# Design review: a helical minibinder against ribosomal protein bS6

The starting design was a helical minibinder of 86 residues, modelled against the β-sheet and neighbouring loops of bacterial small ribosomal subunit protein bS6.

Target sequence: MKKYEIMYILNANIDEETRKQVMERLHGFILANGDKIVEVNEKDWGLRDLAYEINFQSKGYYVVLTVEAENDLGVKEFERQCRIDTQNVLREMTVAL

Starting binder sequence: GFQEVYEIINEGYKEAVEEGDKEMAPKLYIGAQLLVHAIEERLKRDPDRRIEEVEMKAMLLEQRLKNLVKELGIDPSKYSHKKYLQ

The binder's third helix supplied most of the interface. Its Met56, Met59 and Leu60 covered a largely hydrophobic target patch formed by Met7, Trp45, Tyr62, Val64 and Met93. On either side lay salt bridges, from binder Glu52 and Glu55 to target Arg91 and from binder Arg64 to target Glu5. The second helix and the loop after it rested against target Ala51 and Tyr52.

All structures and binding effects here are model predictions, and experiments might show something different. Each mutant was compared with its parent, the best design at that point.

## M59F

Binder Met59, in the third helix, lay against target Trp45 and Tyr62 and was changed to phenylalanine. The mutant ranked lower than its parent and was dropped. The ring kept those aromatic neighbours and also reached target Met7, so wider contact did not mean a better fit. A flexible methionine may suit this space better than a rigid ring.

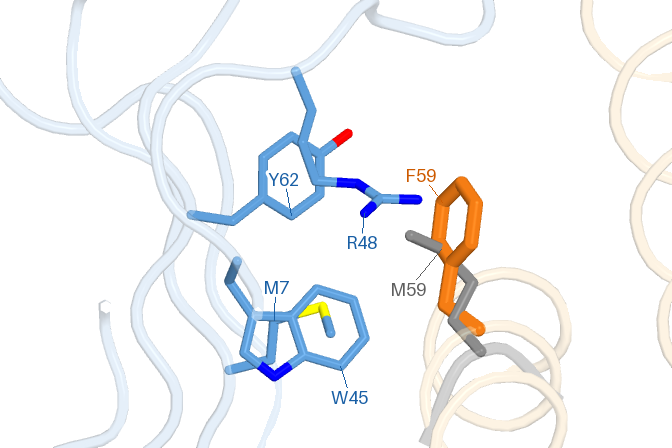
M59F, with the old side chain in gray, the new one in orange, and target Met7, Trp45, Arg48 and Tyr62 in blue. Throughout, dashed lines are the polar contacts of just the one model drawn; the discussion ignores those that don't recur across predictions.

## L60H

Histidine replaced binder Leu60, which sat in the third helix among target Glu5, Met7, Trp45 and Val64. Predicted affinity fell sharply, and leucine stayed. The histidine formed a hydrogen bond to Glu5 but lost touch with the hydrophobic residues. That polar bond was probably poor compensation for the nonpolar packing it displaced.

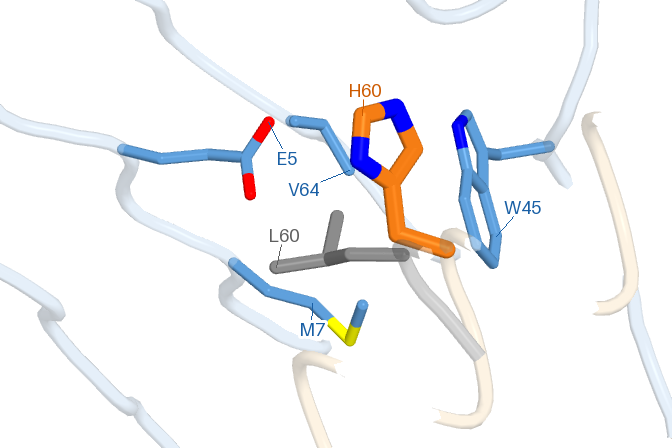
L60H among target Glu5, Met7, Trp45 and Val64.

## E53R

This mutation reversed the charge of binder Glu53, a third-helix residue touching target Met93. The mutant was predicted to bind more tightly and became the parent. Arginine kept the Met93 contact and added a hydrogen bond to the backbone of target Thr94. Its long reach and ability to donate hydrogen bonds may explain the gain.

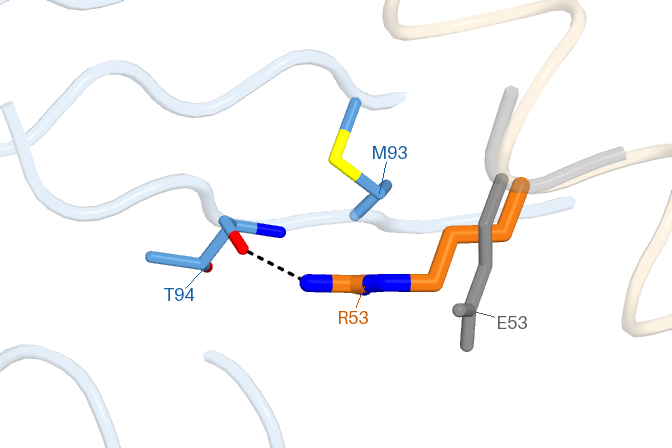
E53R beside target Met93 and Thr94.

## L43Y

In the second helix, binder Leu43 rested on target Ala51 and Tyr52. With tyrosine in its place, the design was inferior by the score and was set aside. The new ring touched the same residues, but binder Glu52 lost its hydrogen bond to target Tyr52. The extra bulk may have disturbed the arrangement around this target loop.

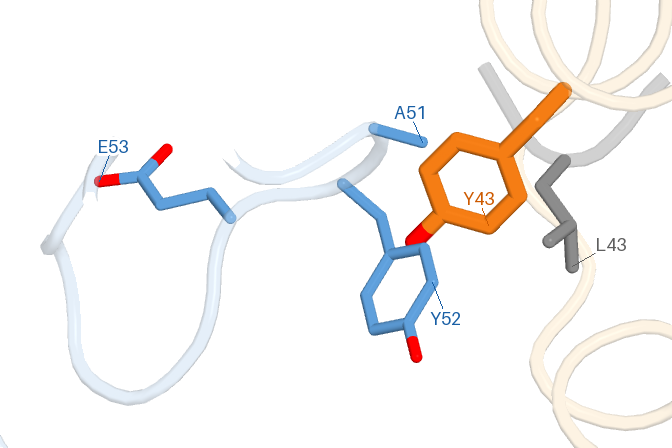
L43Y with the target's Ala51, Tyr52 and Glu53.

## Q63L

Binder Gln63, which met target Asp44 and Trp45 from the third helix, was changed to leucine. Predicted affinity was about the same, and the parent was retained. Leucine had the same neighbours, while binder Met56 picked up a contact with target Ile9. The glutamine's amide seemed dispensable, although a nonpolar replacement offered no clear advantage.

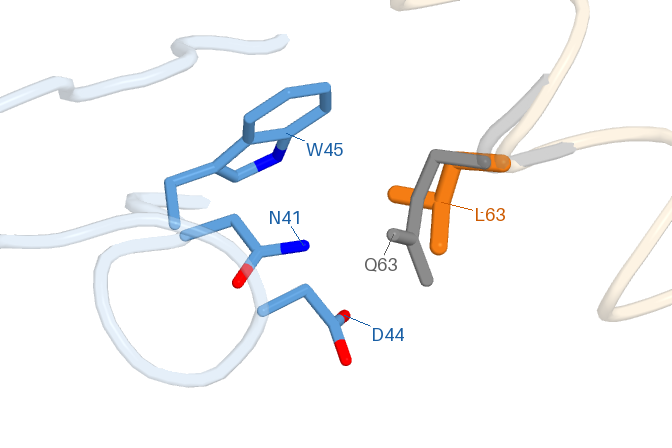
Q63L near target Asn41, Asp44 and Trp45.

## K44L

Leucine was substituted for binder Lys44, a second-helix residue that only grazed target Ala51. The mutant ranked about level with the parent and was not carried forward. Leucine settled against target Tyr52, and binder Met56 again reached target Ile9. The added packing may have been too peripheral to matter.

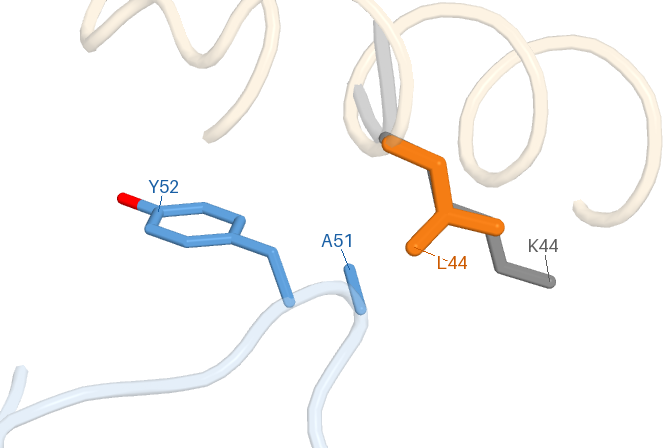
K44L next to target Ala51 and Tyr52.

## V69L

Binder Val69, in the third helix, made no persistent contact with the target and was changed to leucine. This mutant was superior by the score and became the parent, now carrying both E53R and V69L. Leucine made no lasting target contact either, so direct contacts did not explain the gain. It favors helices more than valine does and may have improved the binder's own structure.

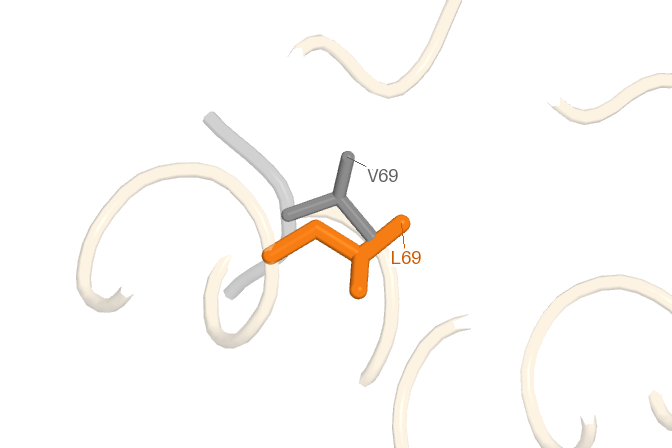
V69L, with no target residue close enough to be drawn.

## M56F

In the new parent, binder Met56 extended from the third helix to target Met7, Ile9, Arg91, Glu92 and Met93. The phenylalanine mutant was predicted to bind far more weakly and was discarded. The ring retained only Met7 and Met93. Elsewhere, binder Arg49 stopped packing against target Arg91, and binder Lys57 against target Met93. A rigid ring probably could not follow the sheet's surface as methionine had.

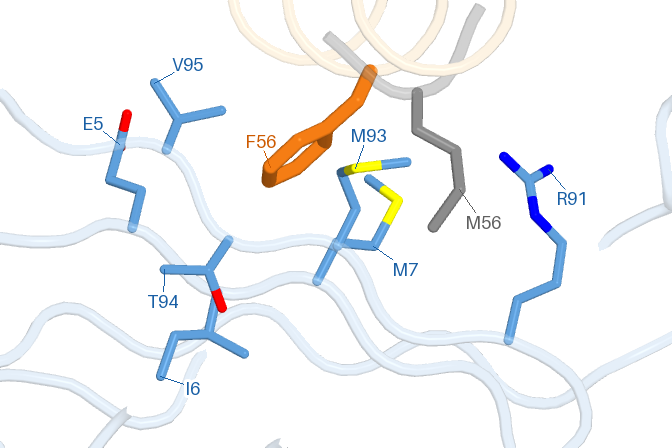
M56F with target residues including Met7, Arg91 and Met93.

## A38Y

Tyrosine replaced binder Ala38, a second-helix residue without a regular partner on the target. The ranking hardly moved, and alanine was kept. The tyrosine also made no sustained target contact, which suggested that this position had room for bulk but little bearing on the interface.

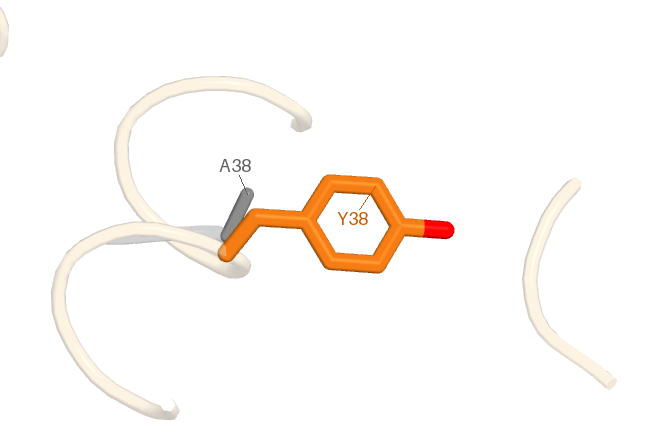
A38Y, with no target residue near enough to show.

## H81Y

Binder His81 lay in the fourth helix, out of steady contact with the target. Changing it to tyrosine was expected neither to help nor to hurt, so the parent stood. The new ring likewise stayed off the target, the likely reason the exchange mattered so little.

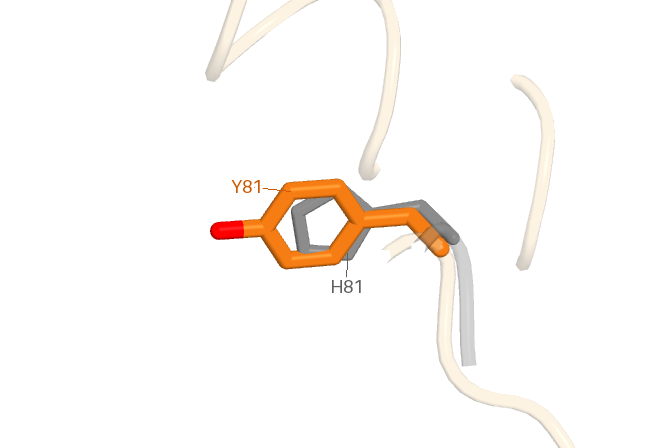
H81Y, with no target residue within drawing range.

## M56E

Binder Met56, spanning target Met7, Ile9 and Arg91 through Met93, was next changed to glutamate. The mutant ranked far lower, and methionine remained. Only the Met7 and Met93 contacts survived, while binder Arg49 and Lys57 parted from target Arg91 and Met93, respectively. Placing a charge on this hydrophobic patch was probably costly. Together with M56F, the result suggested that both shape and nonpolar character mattered here.

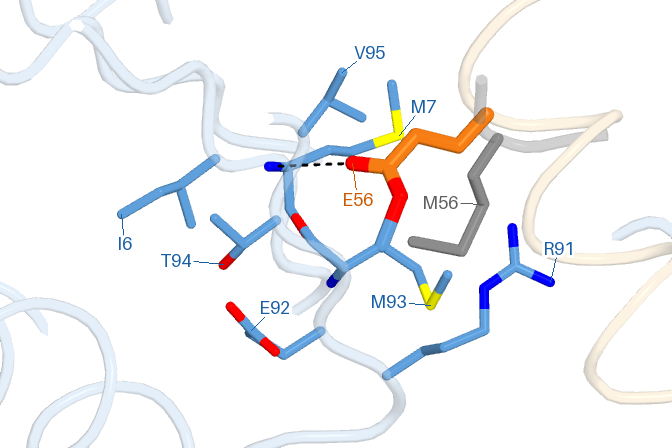
M56E with target residues including Met7, Arg91, Glu92 and Met93.

## R64E

Glutamate took the place of binder Arg64, which formed a salt bridge from the third helix to target Glu5. Predicted affinity was essentially unchanged, and the mutation was not adopted. The new side chain put a negative charge near Glu5, so the contacts alone would have suggested a penalty. This pair may have been exposed enough for water to screen attraction and repulsion alike.

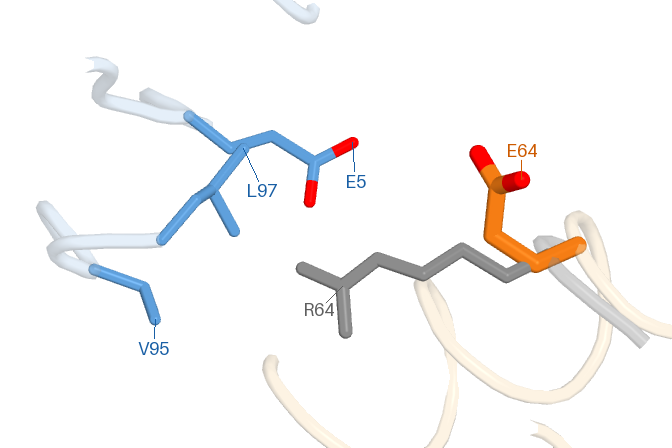
R64E near target Glu5, Val95 and Leu97.

## D21N

Binder Asp21, a loop residue with no consistent target contact, was changed to asparagine. Mutant and parent were comparable by the score, and aspartate stayed. Asparagine did not engage the target either, so the charge at this position appeared unimportant.

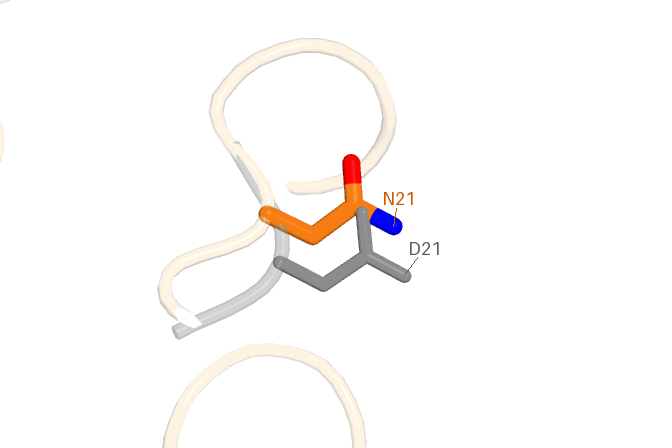
D21N, with no target residue close enough to appear.

## E52V

From the third helix, binder Glu52 lay against target Tyr52 and Arg91, forming a hydrogen bond with the former and a salt bridge with the latter. Its mutation to valine was expected to hurt binding and was not kept. Valine still touched Tyr52 but could make neither polar interaction. Packing also lapsed between binder Leu43 and target Ala51, and between binder Arg49 and target Arg91. The carboxylate probably helped hold this end of the interface in place.

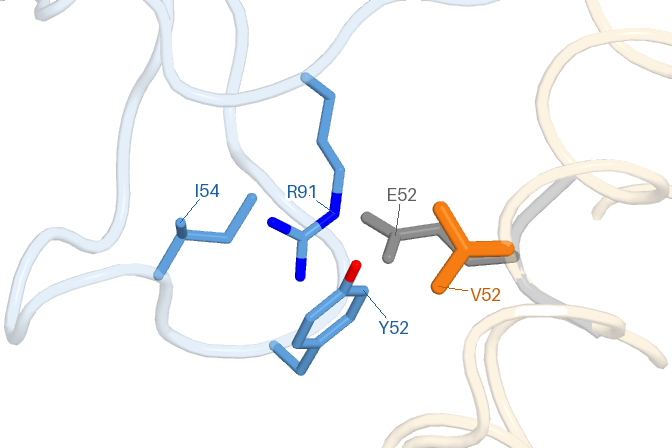
E52V beside target Tyr52, Ile54 and Arg91.

## P47L

Leucine replaced binder Pro47, which touched target Tyr52 from the loop between the second and third helices. Predicted affinity fell steeply, so proline was retained. Leucine still met Tyr52, leaving the drop unexplained by contacts. Proline restricts the backbone and may have held the loop in a shape that positioned both helices.

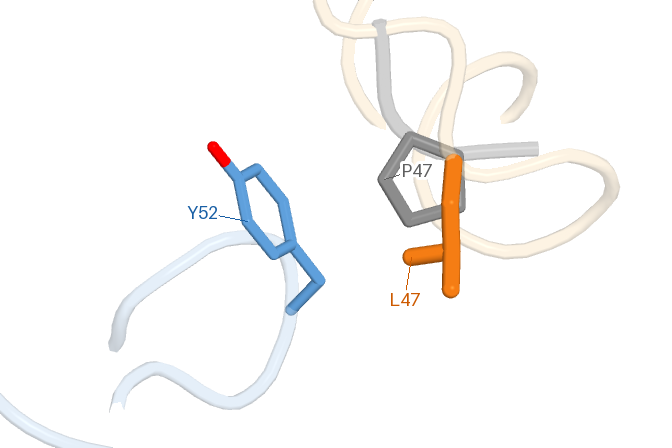
P47L next to target Tyr52.

## D46G

In the same loop, binder Asp46 had no stable contact with the target and was changed to glycine. The mutant was far inferior by the score and was dropped. Glycine also stayed clear of the target, yet binder Arg49 lost contact with target Arg91, as did binder Lys57 with target Met93. Aspartate often caps the start of a helix, and a flexible glycine may have loosened the entry into the third helix.

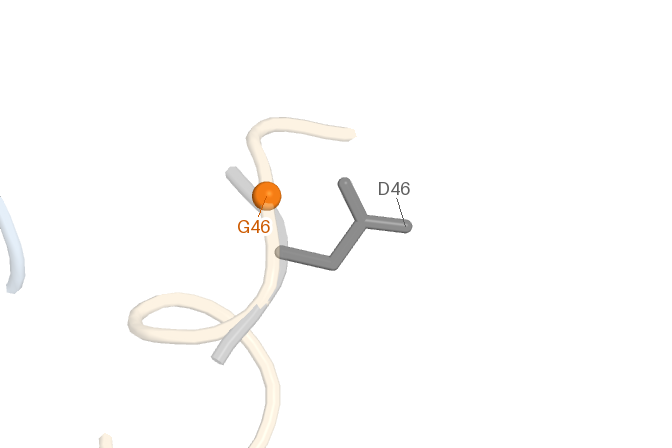
D46G, with no target residue near enough to draw.

## L43V

Binder Leu43, lying against target Ala51 and Tyr52, was shortened to valine. The mutant was predicted to bind much more weakly, and the parent was kept. Valine touched both residues, but packing was lost between binder Pro47 and target Tyr52, binder Arg49 and target Arg91, and binder Lys57 and target Val95. The binder may have shifted on the target. Since tyrosine had also ranked lower, leucine's size and shape seemed well matched to this site.

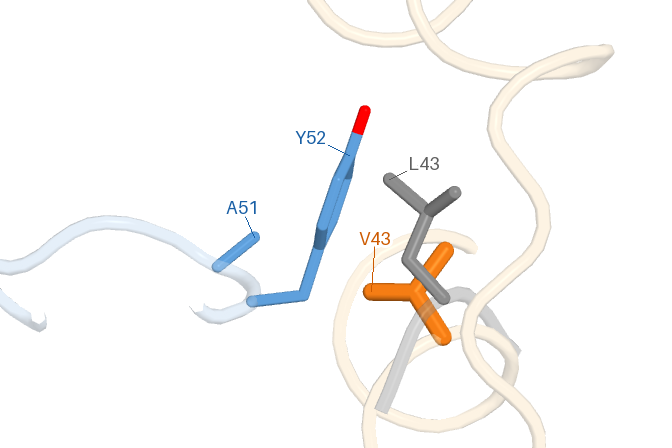
L43V against target Ala51 and Tyr52.

## The final design: E53R and V69L

The best design carried E53R and V69L. It ranked far higher than the starting design, and its interface was predicted with confidence.

Final binder sequence: GFQEVYEIINEGYKEAVEEGDKEMAPKLYIGAQLLVHAIEERLKRDPDRRIERVEMKAMLLEQRLKNLLKELGIDPSKYSHKKYLQ

Compared with the start, binder Met56 additionally reached target Ile9 and Glu92, and binder Lys57 and Leu60 both touched target Met93, although Leu60 no longer met Trp45. Binder Arg49 lay against target Arg91 despite their like charges. Binder Arg53 still touched target Met93, but its hydrogen bond to Thr94 was absent, making that bond an uncertain explanation for the earlier gain.

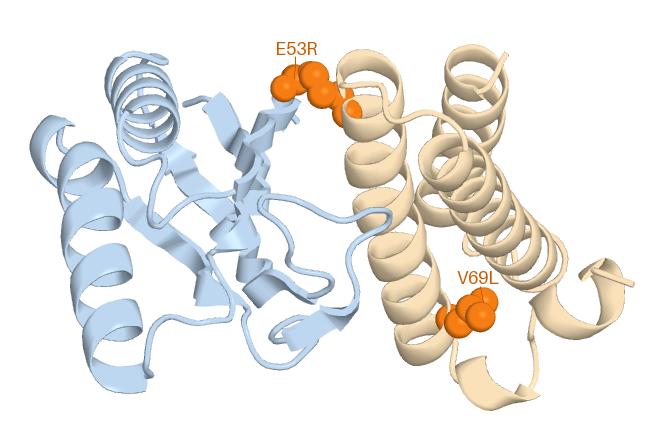
The final complex, with the target in pale blue, the binder in pale orange, and the side chains changed by E53R and V69L as orange spheres.

## What bS6 wants from a binder

The predictions favored a helix laying nonaromatic, hydrophobic side chains across the target's sheet around Met7, Tyr62, Val64 and Met93. Binder Met56 and Leu60 were the most sensitive positions tested on this patch: phenylalanine or glutamate at 56, or histidine at 60, carried a large penalty. Methionine was also preferred to phenylalanine at 59.

Around target Ala51, Tyr52 and Arg91, the predictions favored leucine at binder position 43 over a larger or smaller residue, and a glutamate at 52 able to form both a hydrogen bond and a salt bridge. They also favored preserving Asp46 and Pro47 in the binder's connecting loop, possibly for its shape.

Arginine at binder position 53 and leucine at 69 each raised predicted affinity, whereas the mutations tried at 21, 38, 44, 63, 64 and 81 made little difference. Contacts alone were an incomplete guide, since the modelled salt bridge to target Glu5 was expendable while binder positions 46 and 69 mattered without steadily touching the target.